The target is an HTH arsR-type domain-containing protein from Actinomycetes, and the sequence used here may be only one domain of it. Proteins of the ArsR type are typically transcription regulators that bind DNA.

Target sequence: MDAVSASEDQVFAALASPVRREVLRLLRDGGPQPVRKLAGNFAMARPSLSEHLRVLREAGLVTERKEGRERLYRLEAVPLTEVQQWLSPFERFWRDRLTGLRDLLDRLDDEGQDDEREDRDEREEHGQEEERR
Starting binder, 83 residues: DIEEFIESLDKKIERLAELIEEIEDLIDKIERLLKNKKDPRTRKILKEILRRLKEVYGKFIEMFLILLLIRKIAEEQMEEEED

Co-folded model of the target and the binder:
């Protein structure tokens, strides 16, 4: 069970950075490329960009391949397809939680109306009219 | 098959959008309740729920943007194969 949650946290954390999302976009548009070419698109030092690439690589979203003296980074779609497997339990979990929250808030709203001065007196005279369904 | 992947992804995007809309509705409802409820205990609980719900909302929005990025990647791969 929690293995899905761990995968979710790792991929989500890697994608929660605008810089890392832009790196993925650049690799999508330009194909495999070295860090020096990626770096031309950012106003940061190479070690900082390399750290972002490390995070993406550890999440499986990029791979590197040695070509001659350079390492080329390439976008990997496999972890992205696994997001679909992760999403179904996530969607059910939150749908159930949000439904429960709505039920709670609806009861609080109803109790507030029952406690109002005039509405409470009117309700008591007419019995349980508003609680009929 | 990339076309099947895009279709499955679109369904997930739609379902996530529905959850985001539900969160927006719940946020609105809590804010309305806070205007009407005077009991300090109830108000404290509602404010905590609201804060956490806004955090979840932000994460859902980020996830939504991530899925749109993934869809764009898949779309461009399909267009390249056609050209």
């Amino acid at each position: 069970m929690d293995a899905v949650s761990a995968s979710e946290d790792q991929v989500f954390a890697a994608l929660a950075s605008p810089v890392r999302r832009e790196v993925l976009r650049l690799l999508r548009d330009g194909g495999p490329q070295p860090v020096r070419k990626l770096a031309g698109n950012f106003a940061m030092a190479r070690p900082s960009l390399s750290e972002h690439l490390r995070v993406l690589r550890e999440a499986g979203l990029v791979t590197e391949r040695k070509e001659g003296r350079e390492r080329l980074y390439r976008l990997e779609a496999v972890p992205l397809t696994e997001v679909q497997q992760w999403l179904s339990p996530f969607e059910r979990f939150w749908r159930d939680r949000l439904t429960g929250l709505r039920d709670l808030l609806d009861r609080l709203d109803d109790e507030g109306q029952d406690d109002e001065r005039e509405d409470r007196d009117e309700r008591e005279e007419h019995g349980q009219e508003e609680e009929r369904r | 098959d990339i076309e099947e992947f895009i279709e499955s992804l679109d369904k997930k995007i739609e379902r996530l959008a529905e959850l985001i809309e539900e969160i927006e509705d719940l946020i609105d409802k809590i804010e309305r309740l806070l205007k009407n409820k005077k009991d300090p205990r109830t108000r404290k609980i509602l404010k905590e729920i609201l804060r956490r719900l806004k955090e979840v909302y932000g994460k859902f929005i980020e996830m939504f943007l991530i899925l749109l990025l993934i869809r764009k990647i898949a779309e461009e791969q399909m267009e390249e194969e056609e050209d």

Every structure and binding effect described here is a computational prediction, not a laboratory measurement.

The site is a long, mostly helical surface of the target. Much of it is greasy: F12, L15, L80, L87, F90, W94, L98, L101 and L105 all take part. Charged residues sit among these, with arginines R21, R25, R28, R95 and R102 and acids E91, D106 and D109. The binder covers the site with two helices. Helix 1 runs from F5, near the target's Q84, to L33, near D109. Helix 2 runs back from I49, near L101, to E76, near R28. The starting design is the first template, and a mutant replaces it only if its predicted binding is improved.

What happens when helix 1 of the binder takes K12M, L26Y and K29N together?

Prediction: binding is greatly reduced, and the template stays as it is. There, K12 packs against the target's L87 and hydrogen-bonds to S88, L26 sits among L98, L101 and R102, and K29 forms salt bridges with D106 and D109. The model gives no trustworthy pose for the mutant, so its new contacts can't be read. Asparagine lacks the positive charge that lysine offers the two acids, which may contribute, but the changes can't be separated.

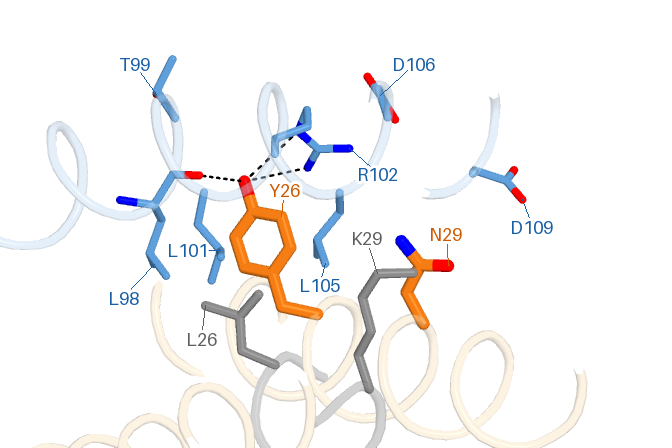
L26Y and K29N on the binder, with the old side chains in gray, the new ones in orange and target residues including L98, L101, D106 and D109 in blue. The close-ups each come from a single predicted structure, whose polar contacts are dashed; some don't hold up in repeat predictions, and the text doesn't count them.

How does the binder respond to K37I in the loop and L67P in helix 2?

Prediction: this mutant is far inferior by the score, and neither change is kept. The K37 side chain hydrogen-bonds to the backbone of the target's L108 and also packs on that residue, while L67 packs on L87. No reliable pose emerges for the pair. Proline tends to disrupt a helix when placed inside one, so L67P is a plausible culprit, though K37I is not cleared.

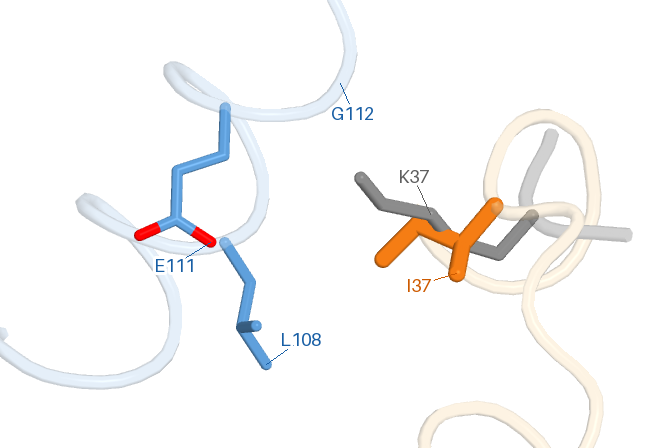
K37I, with the variant laid onto the earlier design's pose, near the target's L108, E111 and G112.

Can helix 1 take R15D while helix 2 takes I49M?

Prediction: affinity is essentially unchanged, so the template stays put. R15 packs on the target's E91. D15 still touches it, now with like charges close together. I49 rests on L101, whereas M49 shifts to L104. Methionine is greasy like isoleucine, which probably helps position 49 absorb the swap, and the awkward charge at position 15 carries no visible net cost here.

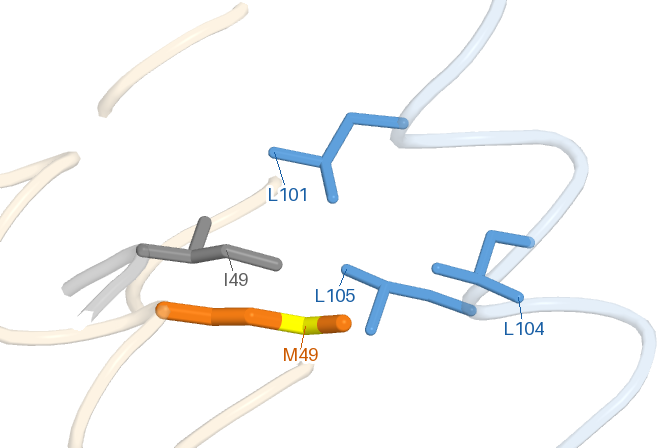
I49M beside the target's L101, L104 and L105.

What do K12N, L19P and L33H do to helix 1?

Prediction: binding is strongly disfavored by the calculation, and the template is retained. Before the changes, K12 meets L87 and S88 on the target, L19 packs on E91 and R95, and L33 packs on L105 and D109. Afterward there is no pose worth interpreting. A proline in the middle of helix 1 may well be enough to upset it, but the trio can't be untangled.

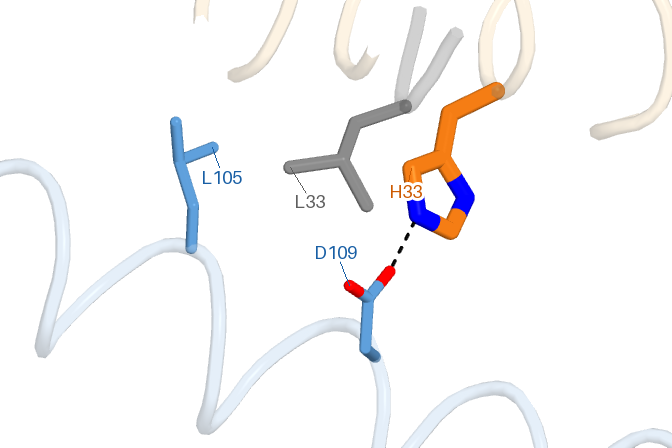
L33H near the target's L105 and D109.

What follows from S8V and L19F in helix 1 with F60Y in helix 2?

Prediction: affinity is much lower, and the template stands. S8 hydrogen-bonds to the target's Q84, L19 packs on E91 and R95, and F60 lies against F90 and W94. The mutant's pose is too uncertain to show what replaces these contacts. Valine can't make the side-chain hydrogen bond that serine makes, but that is only one candidate reason among three changes.

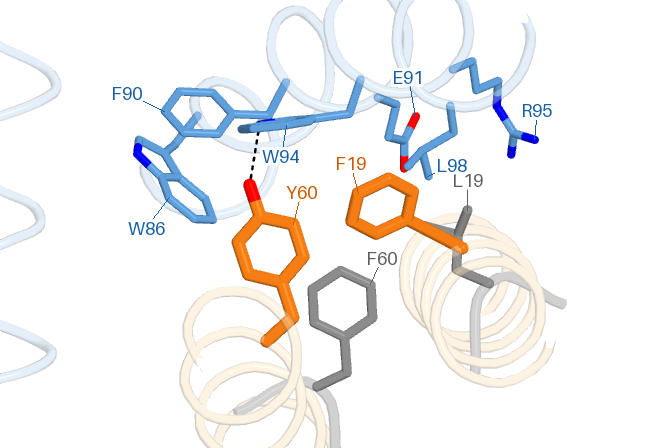
L19F and F60Y among the target's W86, F90, E91, W94, R95 and L98.

How does the interface fare with E22N in helix 1 and I70E in helix 2?

Prediction: binding is reduced by a large margin, so both changes are dropped. E22 packs on the target's L98 and forms a salt bridge with R102, and I70 packs on L80. The model can't place this mutant with confidence. Putting a charged glutamate where a greasy isoleucine meets a leucine is likely unfavorable, and losing the charge at position 22 could add to it.

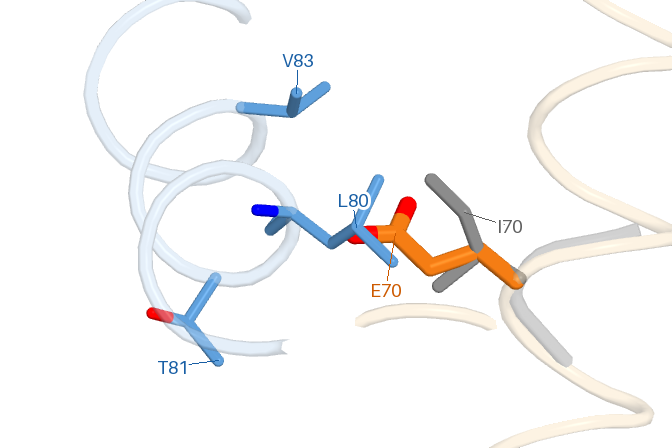
I70E, with the variant laid onto the earlier design's pose, near the target's L80, T81 and V83.

What if helix 1 takes L33M and helix 2 takes L69F?

Prediction: binding is improved, and both changes enter the template. L33 packs on the target's L105 and D109, and M33 keeps those contacts while adding L108. L69 has only slight contact with R21, L24 and R28, but F69 packs firmly on R21, L24 and R25. The larger aromatic side chain probably fills more of this area, although the gain belongs to the pair.

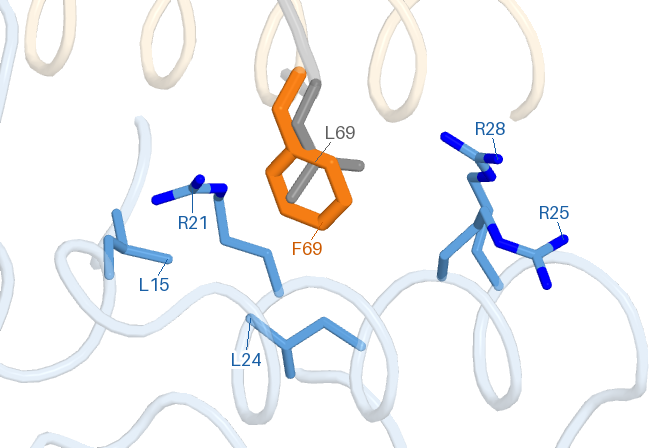
L69F among the target's L15, R21, L24, R25 and R28.

How does the new template handle L26N, E62S and I73K?

Prediction: this mutant is far inferior by the score, and the template is unchanged. L26 packs on the target's L98, L101 and R102, E62 forms a salt bridge with R21, and I73 packs on R28, L75 and L80. No dependable pose is found. Two greasy side chains give way to polar or charged ones, which is a likely handicap on a surface this greasy.

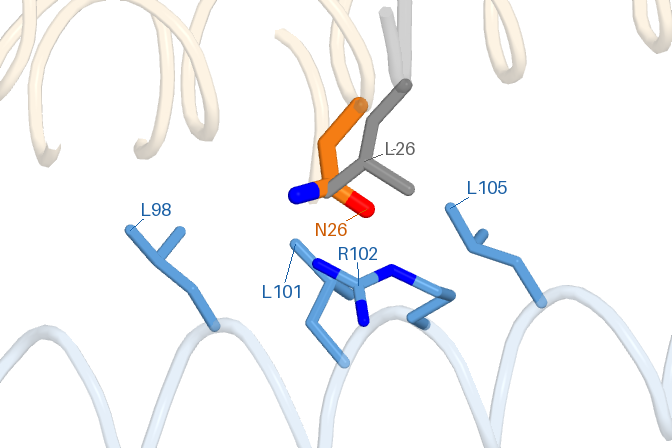
L26N near the target's L98, L101, R102 and L105.

What do K72E and Q77E, both late in helix 2, change?

Prediction: affinity is higher, and the template now carries both. K72 has little contact with the target's R28, whereas E72 packs on R25 and forms salt bridges with R25 and R28. Position 77 has no steady target contact before or after. Swapping a positive charge for a negative one beside two arginines is a sensible explanation, though Q77E is not tested apart from it.

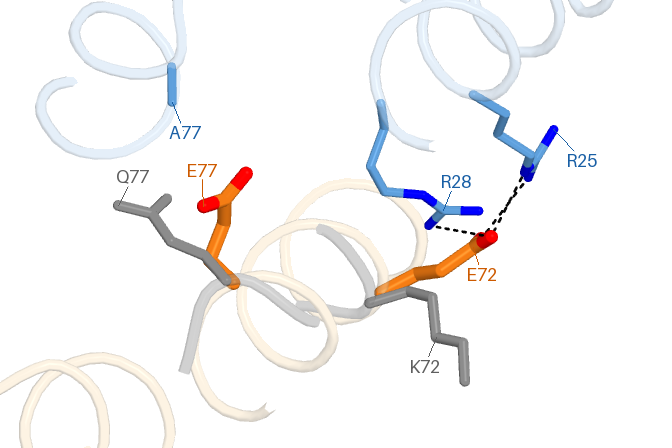
K72E and Q77E near the target's R25, R28 and A77.

Where do L19T, K29Q and A74F leave the binder?

Prediction: binding is reduced, and the template keeps its original residues. L19 packs on the target's E91, W94 and R95, while T19 only grazes R95 and L98. K29 loses its salt bridges with D106 and D109, and Q29 keeps just a hydrogen bond to D106 and packing on L105. F74 gains contact with A77, L80 and T81, where A74 has none. The lost charge and greasy surface in helix 1 probably outweigh that gain.

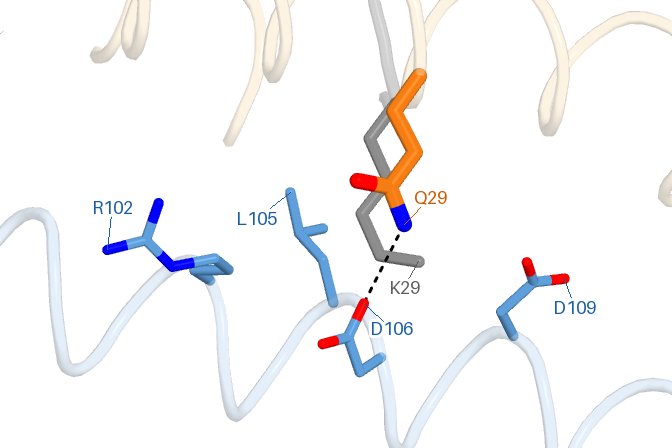
K29Q near the target's R102, L105, D106 and D109.

What happens when position 33 returns to leucine through M33L and helix 2 takes I70R?

Prediction: binding is heavily disfavored by the calculation, so M33 and I70 remain. M33 packs on the target's L105, L108 and D109, and I70 nestles against L15, L80 and V83. The mutant has no pose that can be trusted. Arginine brings a charge into a greasy patch, which is the likelier problem, but the two changes are tested only together.

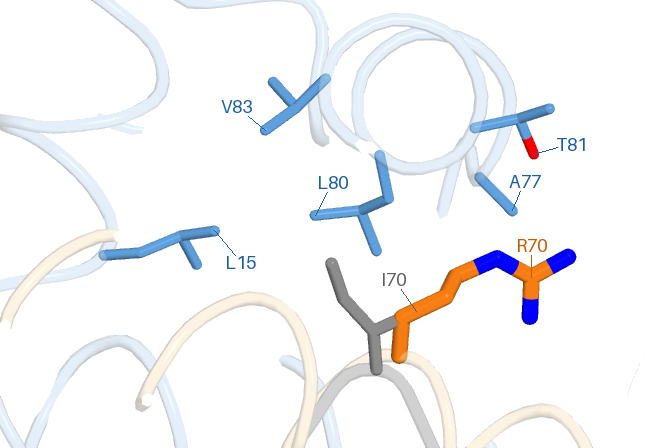
I70R among the target's L15, A77, L80, T81 and V83.

How do a smaller residue in helix 1, L26A, and a larger one in helix 2, I73F, work together?

Prediction: affinity is lower, and neither change is adopted. L26 packs on the target's L98, L101 and R102, but A26 makes only light contact with L101 and L105. F73 reaches more of the target than I73 does, packing on L24, R25, R28 and L75, though it gives up L80. Alanine is probably too small to replace the leucine's greasy contact.

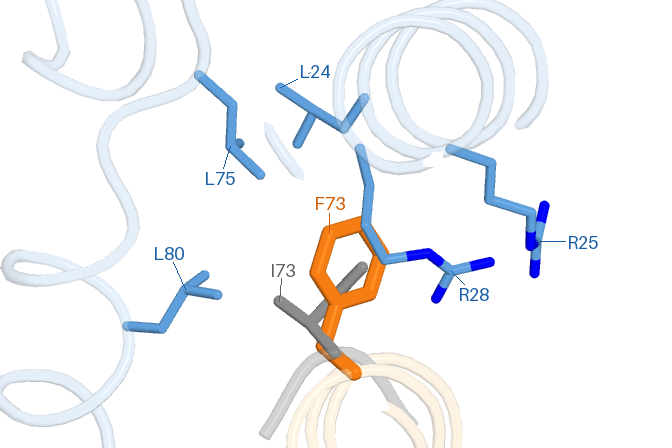
I73F near the target's L24, R25, R28, L75 and L80.

What becomes of the template with K12E, I66M and E76R?

Prediction: the mutant is inferior by the score, and the template holds. E12 hydrogen-bonds to the target's S88 but drops K12's packing on Q84 and L87. M66 stays on F12 and L15 but leaves A16. R76 gains a salt bridge with D29, yet puts a positive charge close to R28, where E76 had a negative one. That repulsion may contribute, but no single change can be blamed.

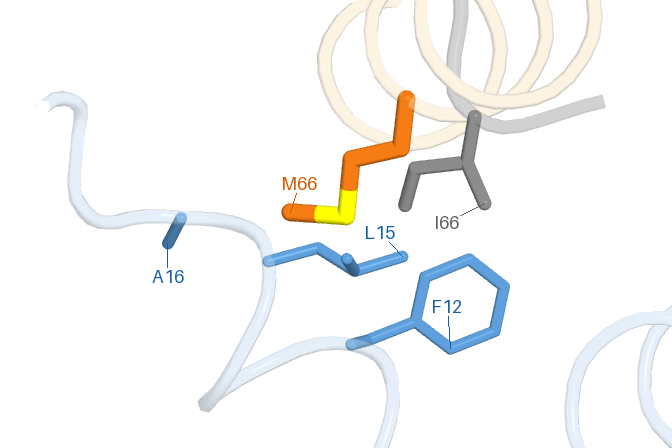
I66M near the target's F12, L15 and A16.

What is the effect of K29Q in helix 1 with I66L in helix 2?

Prediction: binding is again reduced, and the template stays. Q29 packs on the target's L105 and hydrogen-bonds to D106, but K29's salt bridges with D106 and D109 are gone. L66 keeps F12 and L15 and loses A16. Glutamine is polar but uncharged, so it probably serves these acids less well than lysine does.

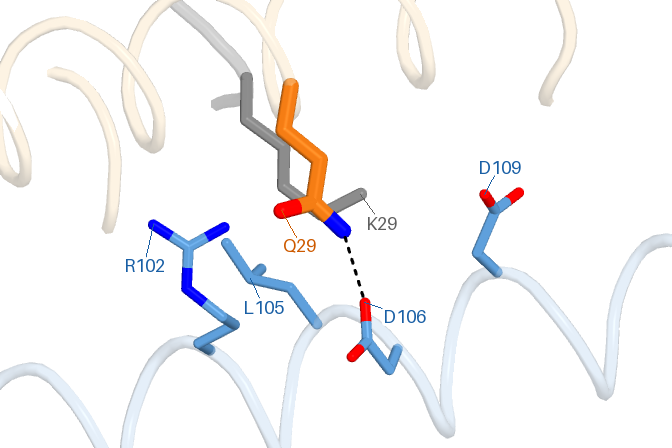
K29Q near the target's R102, L105, D106 and D109, here alongside I66L.

How does the binder cope with F5M, R15A and M63N?

Prediction: affinity is lower, so all three changes are left out. M5 keeps F5's packing on the target's T81 and Q84 and adds L80, and A15 still touches E91. The clearest loss is at position 63, where M63 packs on F12, W86 and F90 but N63 reaches only F12. A polar asparagine is likely a poor partner for those aromatic residues.

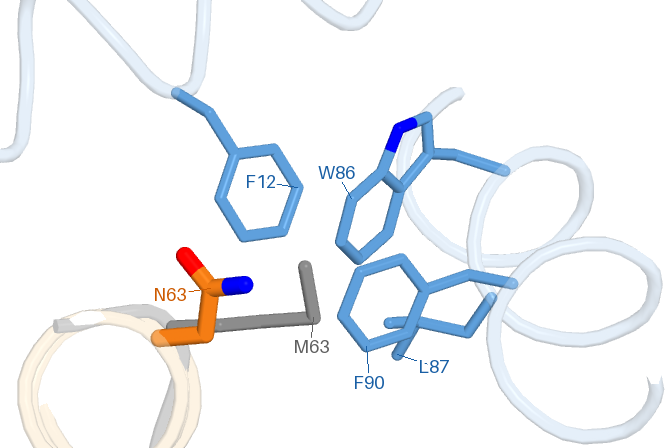
M63N among the target's F12, W86, L87 and F90.

What do K29H and I73E do?

Prediction: binding is greatly reduced, and the template is untouched. H29 packs on the target's L105 and hydrogen-bonds to D109, without K29's salt bridges. E73 keeps I73's packing on R28 and L80 and even gains a salt bridge with R28. Histidine usually carries less positive charge than lysine, which may matter here, but the contacts don't explain so large a drop.

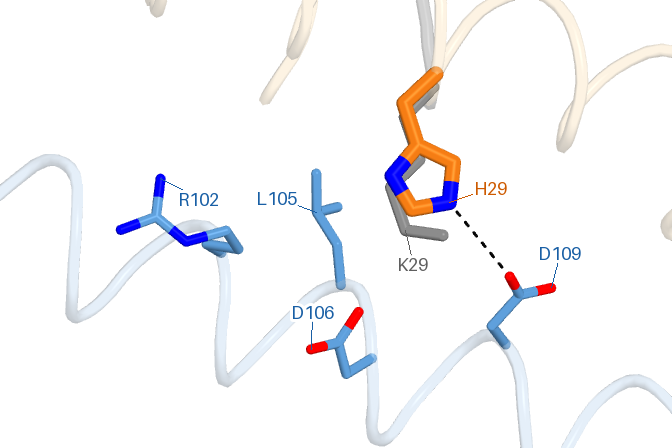
K29H near the target's R102, L105, D106 and D109.

Does anything shift with R32K in helix 1 and D39S in the loop?

Prediction: binding is practically unchanged, and the template keeps R32 and D39. Position 32 has no steady target contact with either residue. D39 makes only slight contact with the target's E116, and S39 makes none that lasts. With so little interface at stake, a flat result is unsurprising.

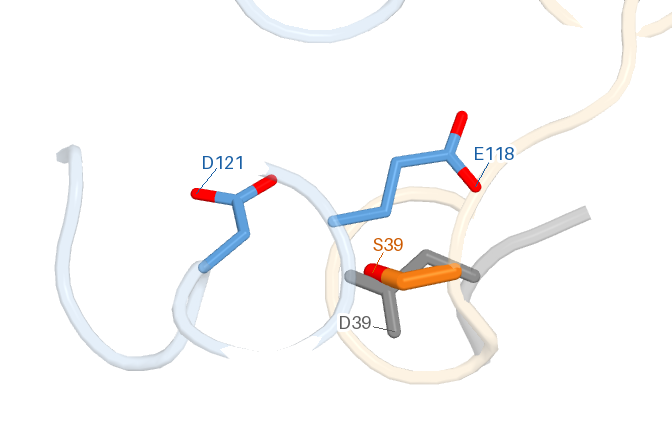
D39S, with the old binder laid onto the new pose, near the target's E118 and D121.

What comes of K12E and E22F in helix 1 with A74F in helix 2?

Prediction: this mutant is superior by the score, and all three changes join the template. E12 still packs on the target's L87. E22 gives up its salt bridge with R102, but F22 packs on L98, T99 and R102. F74 packs on A77, L80 and T81, where alanine reaches nothing. The two added aromatic side chains probably supply useful greasy contact, though the changes share the credit.

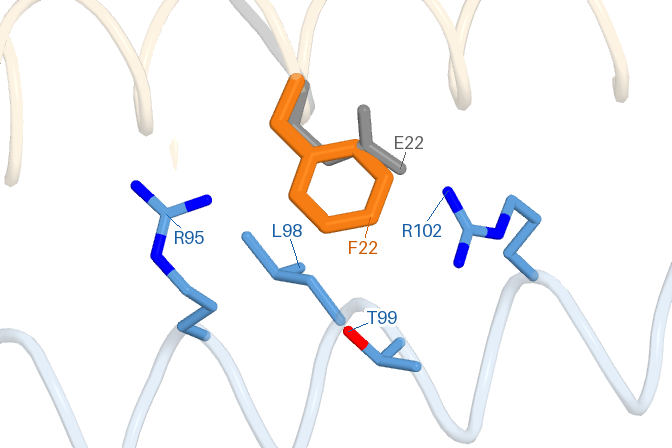
E22F near the target's R95, L98, T99 and R102.

How does this template take S8A and R15K in helix 1?

Prediction: affinity stays about the same, so S8 and R15 are kept. A8 loses the hydrogen bond to the target's Q84 and retains only faint contact with it. K15 packs on E91 as R15 does, and its positive charge is the same, which likely makes it an easy substitute.

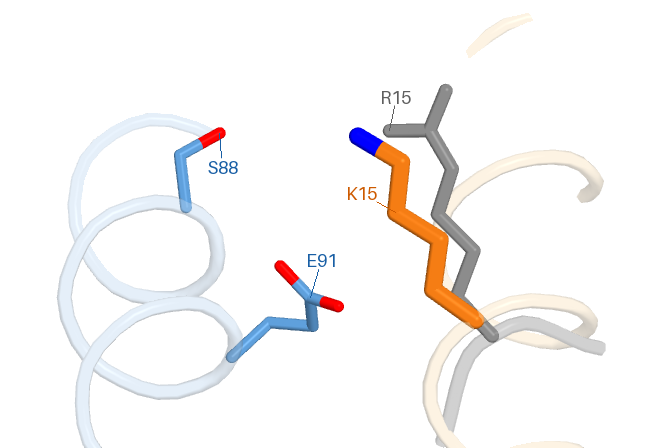
R15K near the target's S88 and E91.

The best design overall is the template carrying L33M, L69F, K72E, Q77E, K12E, E22F and A74F. Its predicted affinity is far higher than that of the starting design.

Final binder: DIEEFIESLDKEIERLAELIEFIEDLIDKIERMLKNKKDPRTRKILKEILRRLKEVYGKFIEMFLILLFIREIFEEEMEEEED

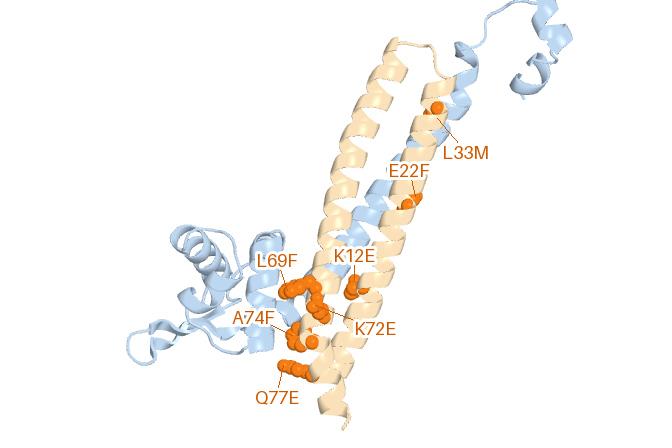
The whole final complex, with the target in pale blue, the binder in pale orange and the side chains that differ from the start as orange spheres.

What does this target want from a binder? The predictions favor a greasy core with charges matched around it. In helix 1, leucine suits positions 19 and 26, since every replacement tried there goes with weaker predicted binding, though always in company. Methionine at 33 and phenylalanine at 22 belong to improved mutants. Lysine at 29 looks valuable beside D106 and D109: asparagine, glutamine and histidine all appear in weaker mutants.

In helix 2, positions 66, 70 and 73 favor isoleucine, and position 63 favors methionine over asparagine. Phenylalanine at 69 and 74 adds contact, although F74 also appears in one weaker mutant. Glutamate at 72 suits the neighboring R25 and R28.

Some positions look forgiving. Alanine at 8, methionine at 49, and aspartate or lysine at 15 leave predicted binding about level. Position 12 remains unclear, because glutamate there appears in both a weaker and a stronger mutant.

The predictions advise against charge at position 70, where glutamate and arginine both accompany large losses, and against proline within either helix. They also caution against trimming the greasy side chains that face the target's leucines and aromatics. Most changes are tested in groups, so these are leanings rather than rules.